The target is a DUF1836 domain-containing protein from Clostridia, or possibly one domain of it: MDFKDSHYIKEILDFHLPRFDELPNIDLYMDQVLSIIENSLSIFSSENEENIITKSMINNYVKQNVIEKPFKKRYKRFHVSYLIIISTLKRVLSISEISKIINNQDYEVEEFYNMFCYELERSLKDTFVGEVDCDNTENKLIEDNIHNKILVASIRAFSNKVYVQKLIEFNEEEQKETLC

The starting binder is a 93-residue minibinder: GVDAEEVERLIERMDRVMDELTEEAKEAGDKELASGLRFLHGLLKPSLLKLLEYAESEGMDPEIHEERKEEAEQFGRNGAIILEMFLERMRRR

In silico complex, binder last:
């Protein structure tokens, strides 16, 4: 079986991050925030260790000023937006590097987050399939400044890391079929 | 009181039904519905987990039991709002 015919390709083609308007515009508790992130990024888990993000990690990001602190232990959808970005990029970047990406960009959070979602979905499809039918320019990143170049490169690094991981998993599955 | 085993069974049933509905939406090619169902599932599950914590606190220190009840009520109200927002969005399609 060829990798391009595998279930991994279907999972990537079906992948969708909730956009900013799809996130609830109400006060959220920590456990709800953790659930949103886990459900949004679950396809990137490679083992039975299911902790994409933990309460301890979120508290640390607040302490380090990577994200704004919550109000009375309540989180807004802009916190969730940044936490999705952090949870994605921490797989290829240090928290210090991610903080620079988040804090040095010029966009409002809704626009920035939606551009991140679009670029990640596009990057994954491009990496796994090699061709992206991009006919929607809404939320598309413009690579004409250094900050956008850094973000796009970071997203492509993540996409390639996921690709490597899925190829390894696929190869292991093929080896099991050969031994049978 | 609230029976912890019944809440556990409700959580398992919710997980199963939500997974099935999400897969059906994916098979139908409705990415927006599939994403919305995954999102709804993740936001509602903490509400049931808080209800379970309340049920499991039966017989503990009355202050702890009351704290768990208050948390369960708060999460329940949030869950209801989240469900209504989801249903309204789906009606507008």

The site on the target combines helix and loop. A helical stretch presents Asp31, Gln32, Ser35, Ile36 and Asn39, and the loop before it runs from Pro24 to Tyr29, offering both nonpolar side chains and exposed backbone. Leu13, Asp14, His16, Pro18 and Glu22 extend the surface. All complexes described here are computed models, and the binding outcomes are predictions drawn from them, with nothing measured.

The binder meets this site with its second and third helices. On helix 2, Phe39 and Leu43 rest against target Ile36, the backbone of Gly42 hydrogen-bonds to target Ser35, and Lys50 forms a salt bridge with target Asp31. Helix 3 follows the target loop through Gln74, Phe75, Asn78, Ile81, Ile82 and Met85. Each variant is built on the current lead and compared with it, beginning with the starting design.

S47Q leaves predicted binding essentially unchanged. Binder Ser47, on helix 2, only grazes target Gln32, and the longer glutamine finds no lasting partner, although binder Phe75 picks up a contact with target Asp31. Extra reach seems to offer little at this peripheral position, and the mutation is not kept.

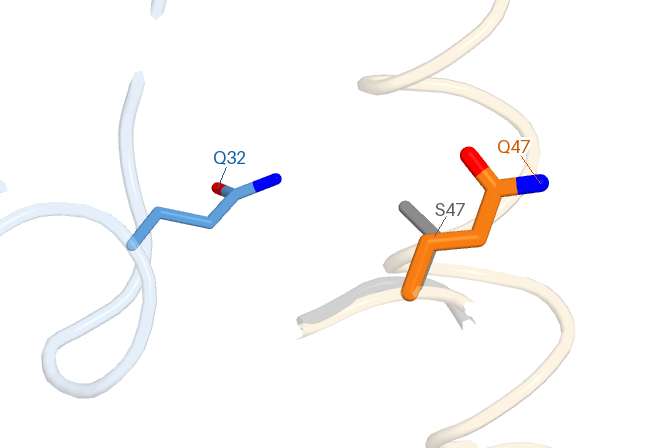
S47Q beside target Gln32, with the old side chain in gray, the new one in orange and the target in blue. The close-ups each come from a single predicted structure, whose polar contacts are dashed; the text follows the consensus of the predictions, so the two can differ.

F39K+G42H is expected to reduce affinity. In the current lead, binder Phe39 lies against target Ile36, and Gly42 brings the helix 2 backbone within hydrogen-bonding distance of target Ser35. The variant cannot be placed reliably on the target, so its contacts are unknown. A charge on a nonpolar patch could be responsible, as could a ring where there was no side chain.

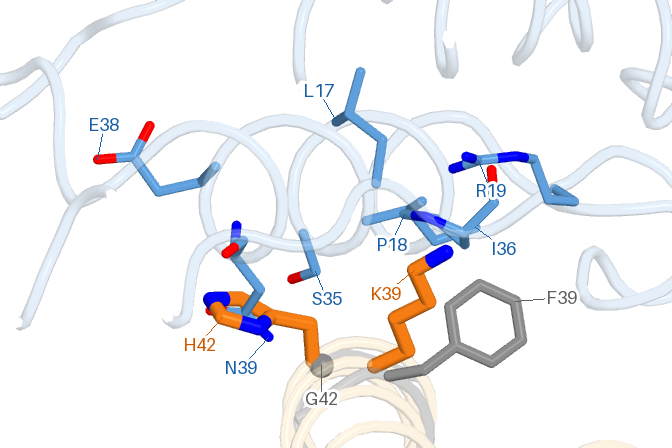
F39K+G42H laid onto the current lead's pose, near target Pro18, Ser35, Ile36 and Asn39.

L43D is predicted to be damaging. Binder Leu43 sits in the middle of helix 2 and touches target Pro24 and Ile36, whereas the aspartate variant yields no dependable binding geometry. A likely reason is that a carboxylate would have to shed water between these nonpolar residues with nothing to compensate.

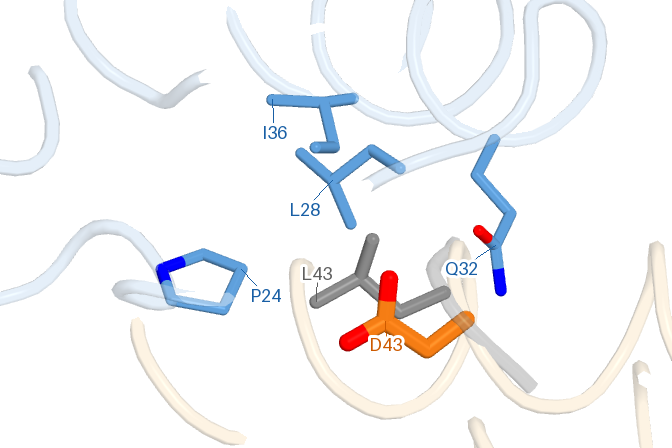
L43D superimposed on the current lead's pose, with target Pro24, Leu28, Gln32 and Ile36.

With F39D+I82T, predicted binding is reduced. The mutations alter a hydrophobic contact on each binding helix: Phe39 against target Ile36, and Ile82 against target Ile26. The modelled complex is too uncertain to show what the replacements do, but both make the binding face more polar, which may suit those isoleucines poorly.

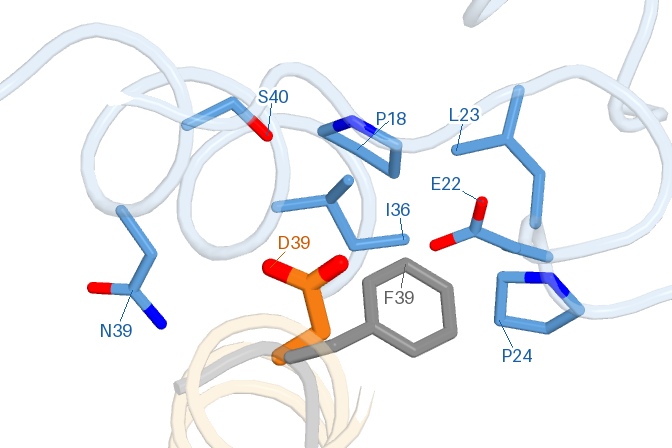
F39D among target residues including Pro18, Pro24, Ile36 and Asn39.

S35T+L43R lowers the expected affinity. Binder Ser35 normally leans on target His16 and Leu43 on target Pro24 and Ile36, but the variant settles into no trustworthy arrangement. Threonine is a modest change, while arginine brings a long, charged side chain to a nonpolar spot. That makes L43R the likelier cause, though the pair does not separate them.

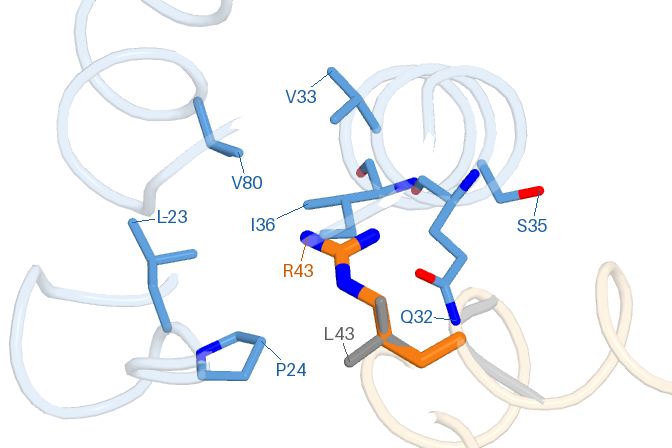
L43R overlaid on the current lead's pose, near target Pro24, Gln32, Ser35 and Ile36.

P46E+I82T is predicted to be tolerated, with no net gain. On helix 2, Pro46 contacts target Asp31 and Gln32; glutamate contacts Asp31 and Ser35, placing its negative charge near that of the aspartate. On helix 3, the smaller Thr82 only brushes target Ile26. Binder Leu43 also trades target Pro24 for Gln32. Since I82T is accommodated here, F39D looks the more probable culprit in the earlier pair. The starting design remains the current lead.

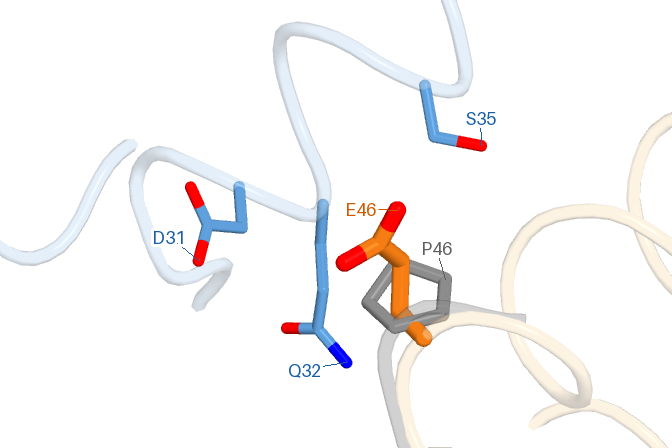
P46E beside target Asp31, Gln32 and Ser35.

L43P makes little difference to predicted binding. Proline keeps the leucine's contact with target Ile36 and touches Gln32 in place of Pro24, while binder Asn78 gains a contact with target Tyr29. Proline often strains a helix, so its acceptance suggests that nonpolar character matters more than exact shape at position 43. The current lead keeps its leucine.

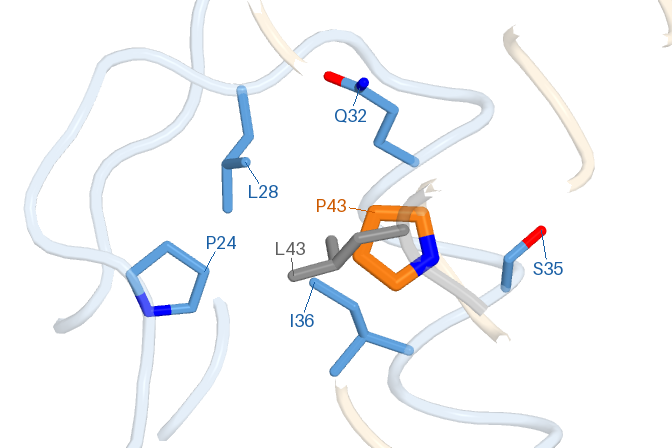
L43P with target Pro24, Leu28, Gln32, Ser35 and Ile36.

M85Q is expected to enhance affinity greatly. Binder Met85, toward the end of helix 3, rests on target Pro24. Glutamine instead lies against target Asn25 and hydrogen-bonds to its backbone. Nearby, binder Leu43 gains target Gln32 and Asn78 gains target Tyr29, while Ile82 loses target Ile26. Loops often leave backbone groups free to pair, and an amide of about methionine's length appears well placed to reach one. This variant becomes the current lead.

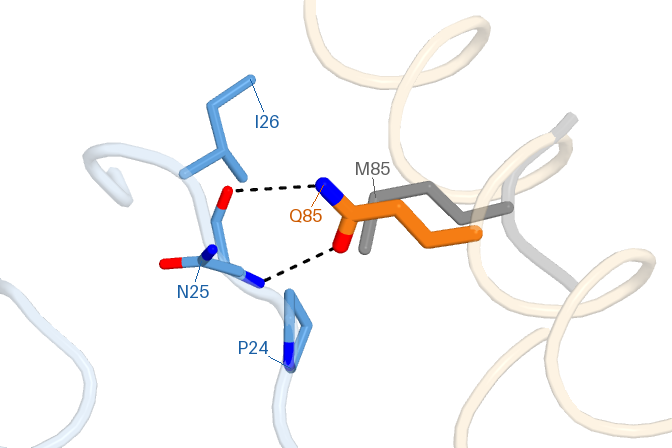
M85Q alongside target Pro24, Asn25 and Ile26.

With K26R+F39L, predicted binding is much improved. Binder Lys26, on helix 1, has no stable contact, whereas arginine forms a salt bridge with target Asp14, despite also approaching the positive target Lys10. Binder Phe39 touches target Pro18 in the current lead, and leucine touches both Pro18 and Ile36. In addition, binder Glu32 meets target Glu22, and Ile82 regains target Ile26. The benefit could come from the new ion pair, from a better fit of the branched leucine, or from both. The two mutations are carried forward.

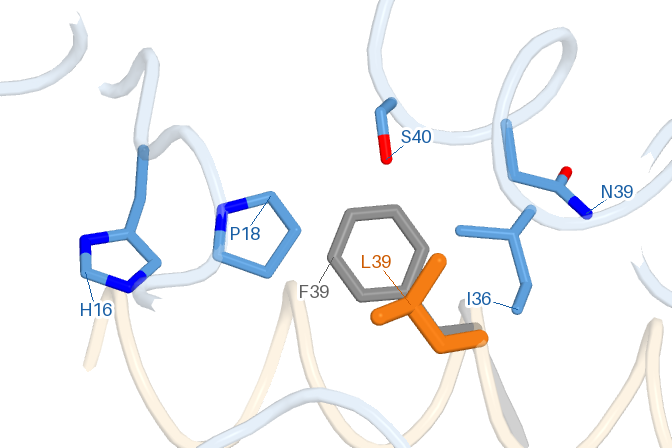
F39L with target His16, Pro18, Ile36, Asn39 and Ser40.

G42S+I81F is predicted to weaken binding. Binder Ser42 presses against target Ser35 and Asn39, but the backbone hydrogen bond that glycine makes to Ser35 disappears. Phe81 contacts target Ile26 just as isoleucine does. Other helix 2 contacts shift: Leu39 loses target Pro18 and Glu32 loses target Glu22, while Leu43 and Pro46 gain interactions with target Gln32. This suggests that even a small side chain at position 42 changes how the helix sits. Neither mutation is kept.

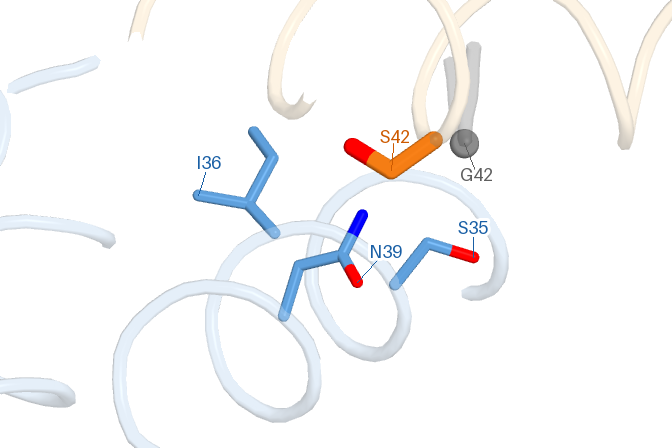
G42S facing target Ser35, Ile36 and Asn39.

Q85N is expected to reduce affinity sharply. Asparagine has the same amide as glutamine on a side chain one methylene shorter. It loses both the packing against target Asn25 and the hydrogen bond to that residue's backbone, and finds no steady substitute. Binder Asn78 and Ile82 also lose contact with target Ile26 and Pro24, respectively. Polarity alone therefore seems insufficient at position 85, where the amide must also reach the loop. Gln85 stays.

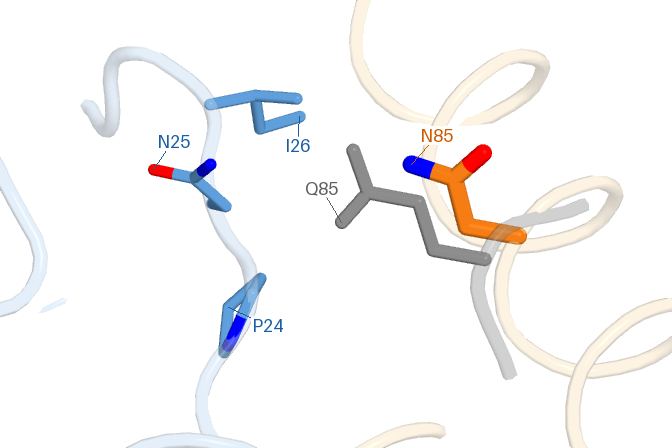
Q85N shown with target Pro24, Asn25 and Ile26.

After R26L, predicted binding is about the same. Leucine gives up the salt bridge to target Asp14 but packs against that residue, and it removes the positive charge near target Lys10. Binder Ser35 and Arg38 gain hydrogen bonds, while helix 3 loses some packing on the loop. The salt bridge thus appears dispensable, perhaps because these changes offset one another. Arg26 remains in the current lead.

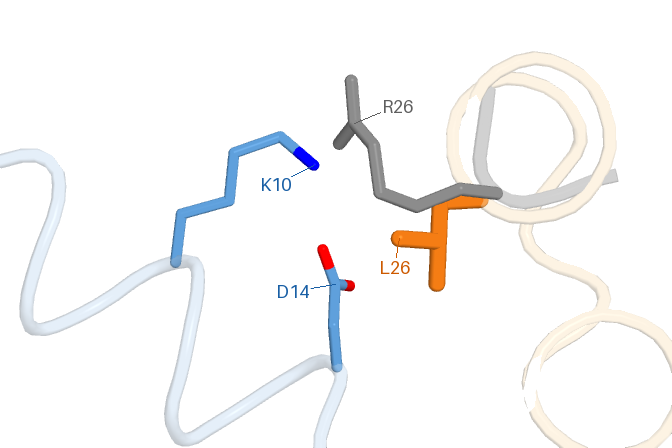
R26L near target Lys10 and Asp14.

L43E+F75Y is predicted to be damaging. Binder Leu43 spans target Pro24, Gln32 and Ile36, of which glutamate retains only Ile36. On helix 3, Tyr75 preserves the phenylalanine's contact with target Tyr29 and adds Asp31. Neither mutation is tested alone, but the result agrees with the aspartate and arginine variants in suggesting that position 43 is a poor home for charge. The pair is set aside.

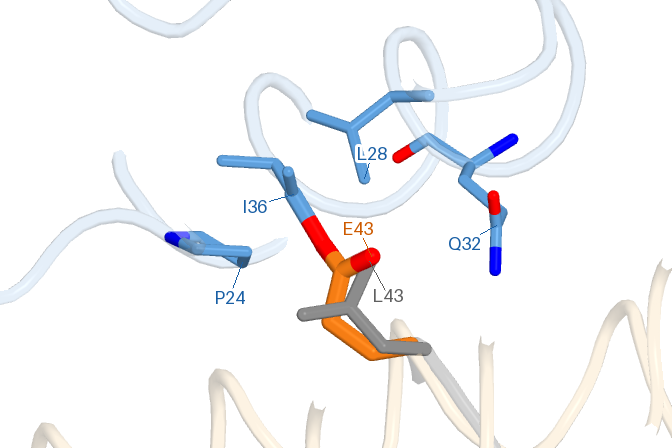
L43E with target Pro24, Leu28, Gln32 and Ile36.

P46V is predicted to be highly advantageous. In the current lead, binder Pro46 only skims target Gln32, whereas valine packs against target Asp31. Further along the interface, binder Ser35 hydrogen-bonds to the backbone of target His16, Leu39 reaches target Asn39 and Arg26 packs against target Asp14, although Leu43 loses target Pro24.

Replacing proline restores a backbone NH and may let helix 2 sit better. Glutamate would do that too, yet it brought no gain alongside I82T in the starting design, so valine's compact, uncharged side chain may also matter next to the aspartate. This variant becomes the current lead.

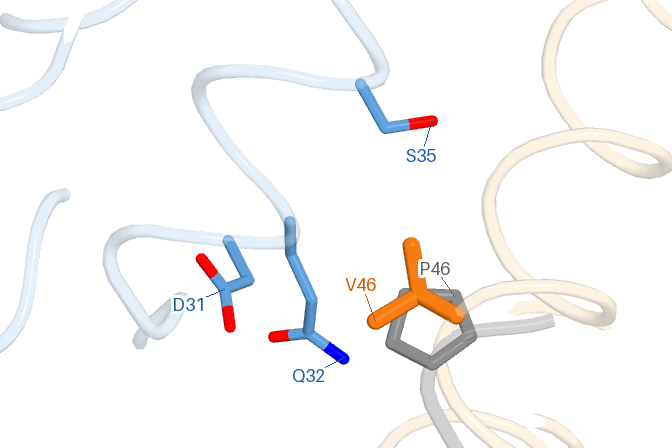
P46V beside target Asp31, Gln32 and Ser35.

E32W has no clear effect on expected affinity. Binder Glu32, near the start of helix 2, touches target His16 and Glu22, with its charge close to that of Glu22. Tryptophan removes this like-charge pairing but keeps only the Glu22 contact. Binder Arg89 gains a hydrogen bond to the backbone of target Glu22 while nearing the positive target Arg77. Gains and losses plausibly cancel, and the mutation is not adopted.

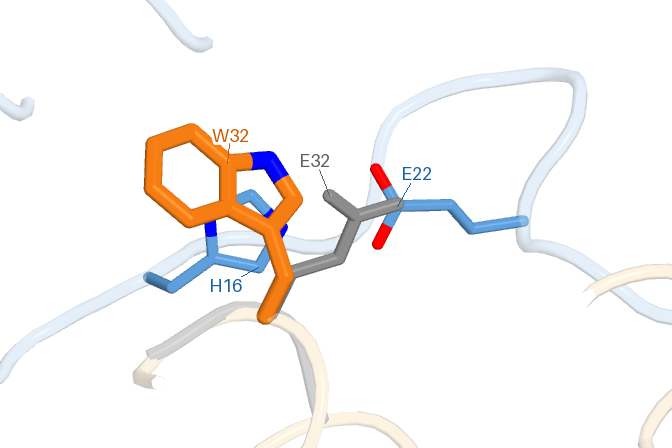
E32W next to target His16 and Glu22.

I81F on its own is predicted to be neutral. Isoleucine and phenylalanine at this helix 3 position both rest on target Ile26, and the larger ring finds no further partner. Although the current lead has changed since G42S+I81F, this result points to the serine as the probable source of that loss. Ile81 is retained.

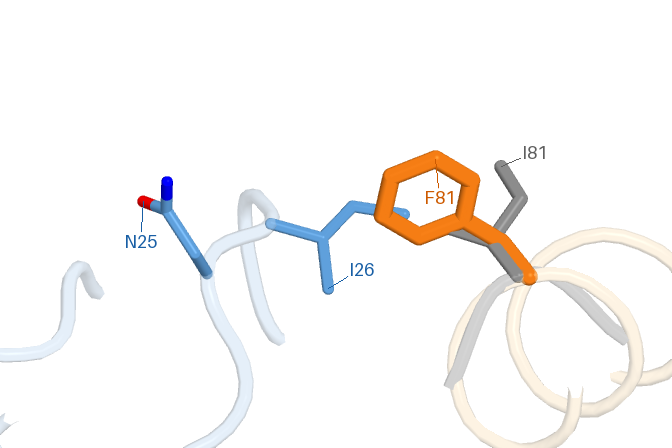
I81F beside target Asn25 and Ile26.

The best design overall carries K26R+F39L+P46V+M85Q, has a confidently modelled interface and is predicted to bind far better than the start: GVDAEEVERLIERMDRVMDELTEEAREAGDKELASGLRLLHGLLKVSLLKLLEYAESEGMDPEIHEERKEEAEQFGRNGAIILEQFLERMRRR

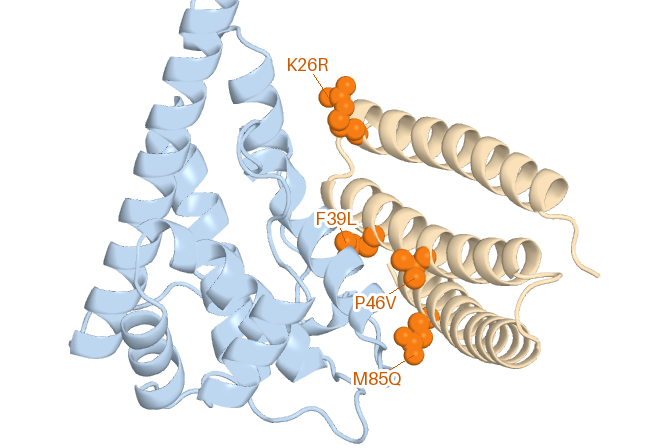
The whole final complex, with the target in pale blue, the binder in pale orange and the side chains of K26R+F39L+P46V+M85Q as orange spheres.

Against this target, the predictions favor a binder whose helix 2 lies close to the target helix and presents uncharged, aliphatic side chains at its center. Leucines at binder positions 39 and 43 cover target Ile36, and valine at 46 meets target Asp31, which also pairs with binder Lys50. Glycine at 42 appears to leave room for the backbone hydrogen bond to target Ser35.

On helix 3, the favored design combines nonpolar packing with hydrogen bonds to the loop backbone. Binder Phe75 lies on target Tyr29, and Ile81 and Ile82 on target Ile26, while the amides of Asn78 and Gln85 reach the backbone of target Asp27 and Asn25. Binder positions 26, 32, 47 and 81 look more forgiving, at least for the substitutions tried. The predictions argue most clearly against charge at position 43 and a shortened amide at 85 and, on the evidence of paired mutations, against charge at 39 or an added side chain at 42.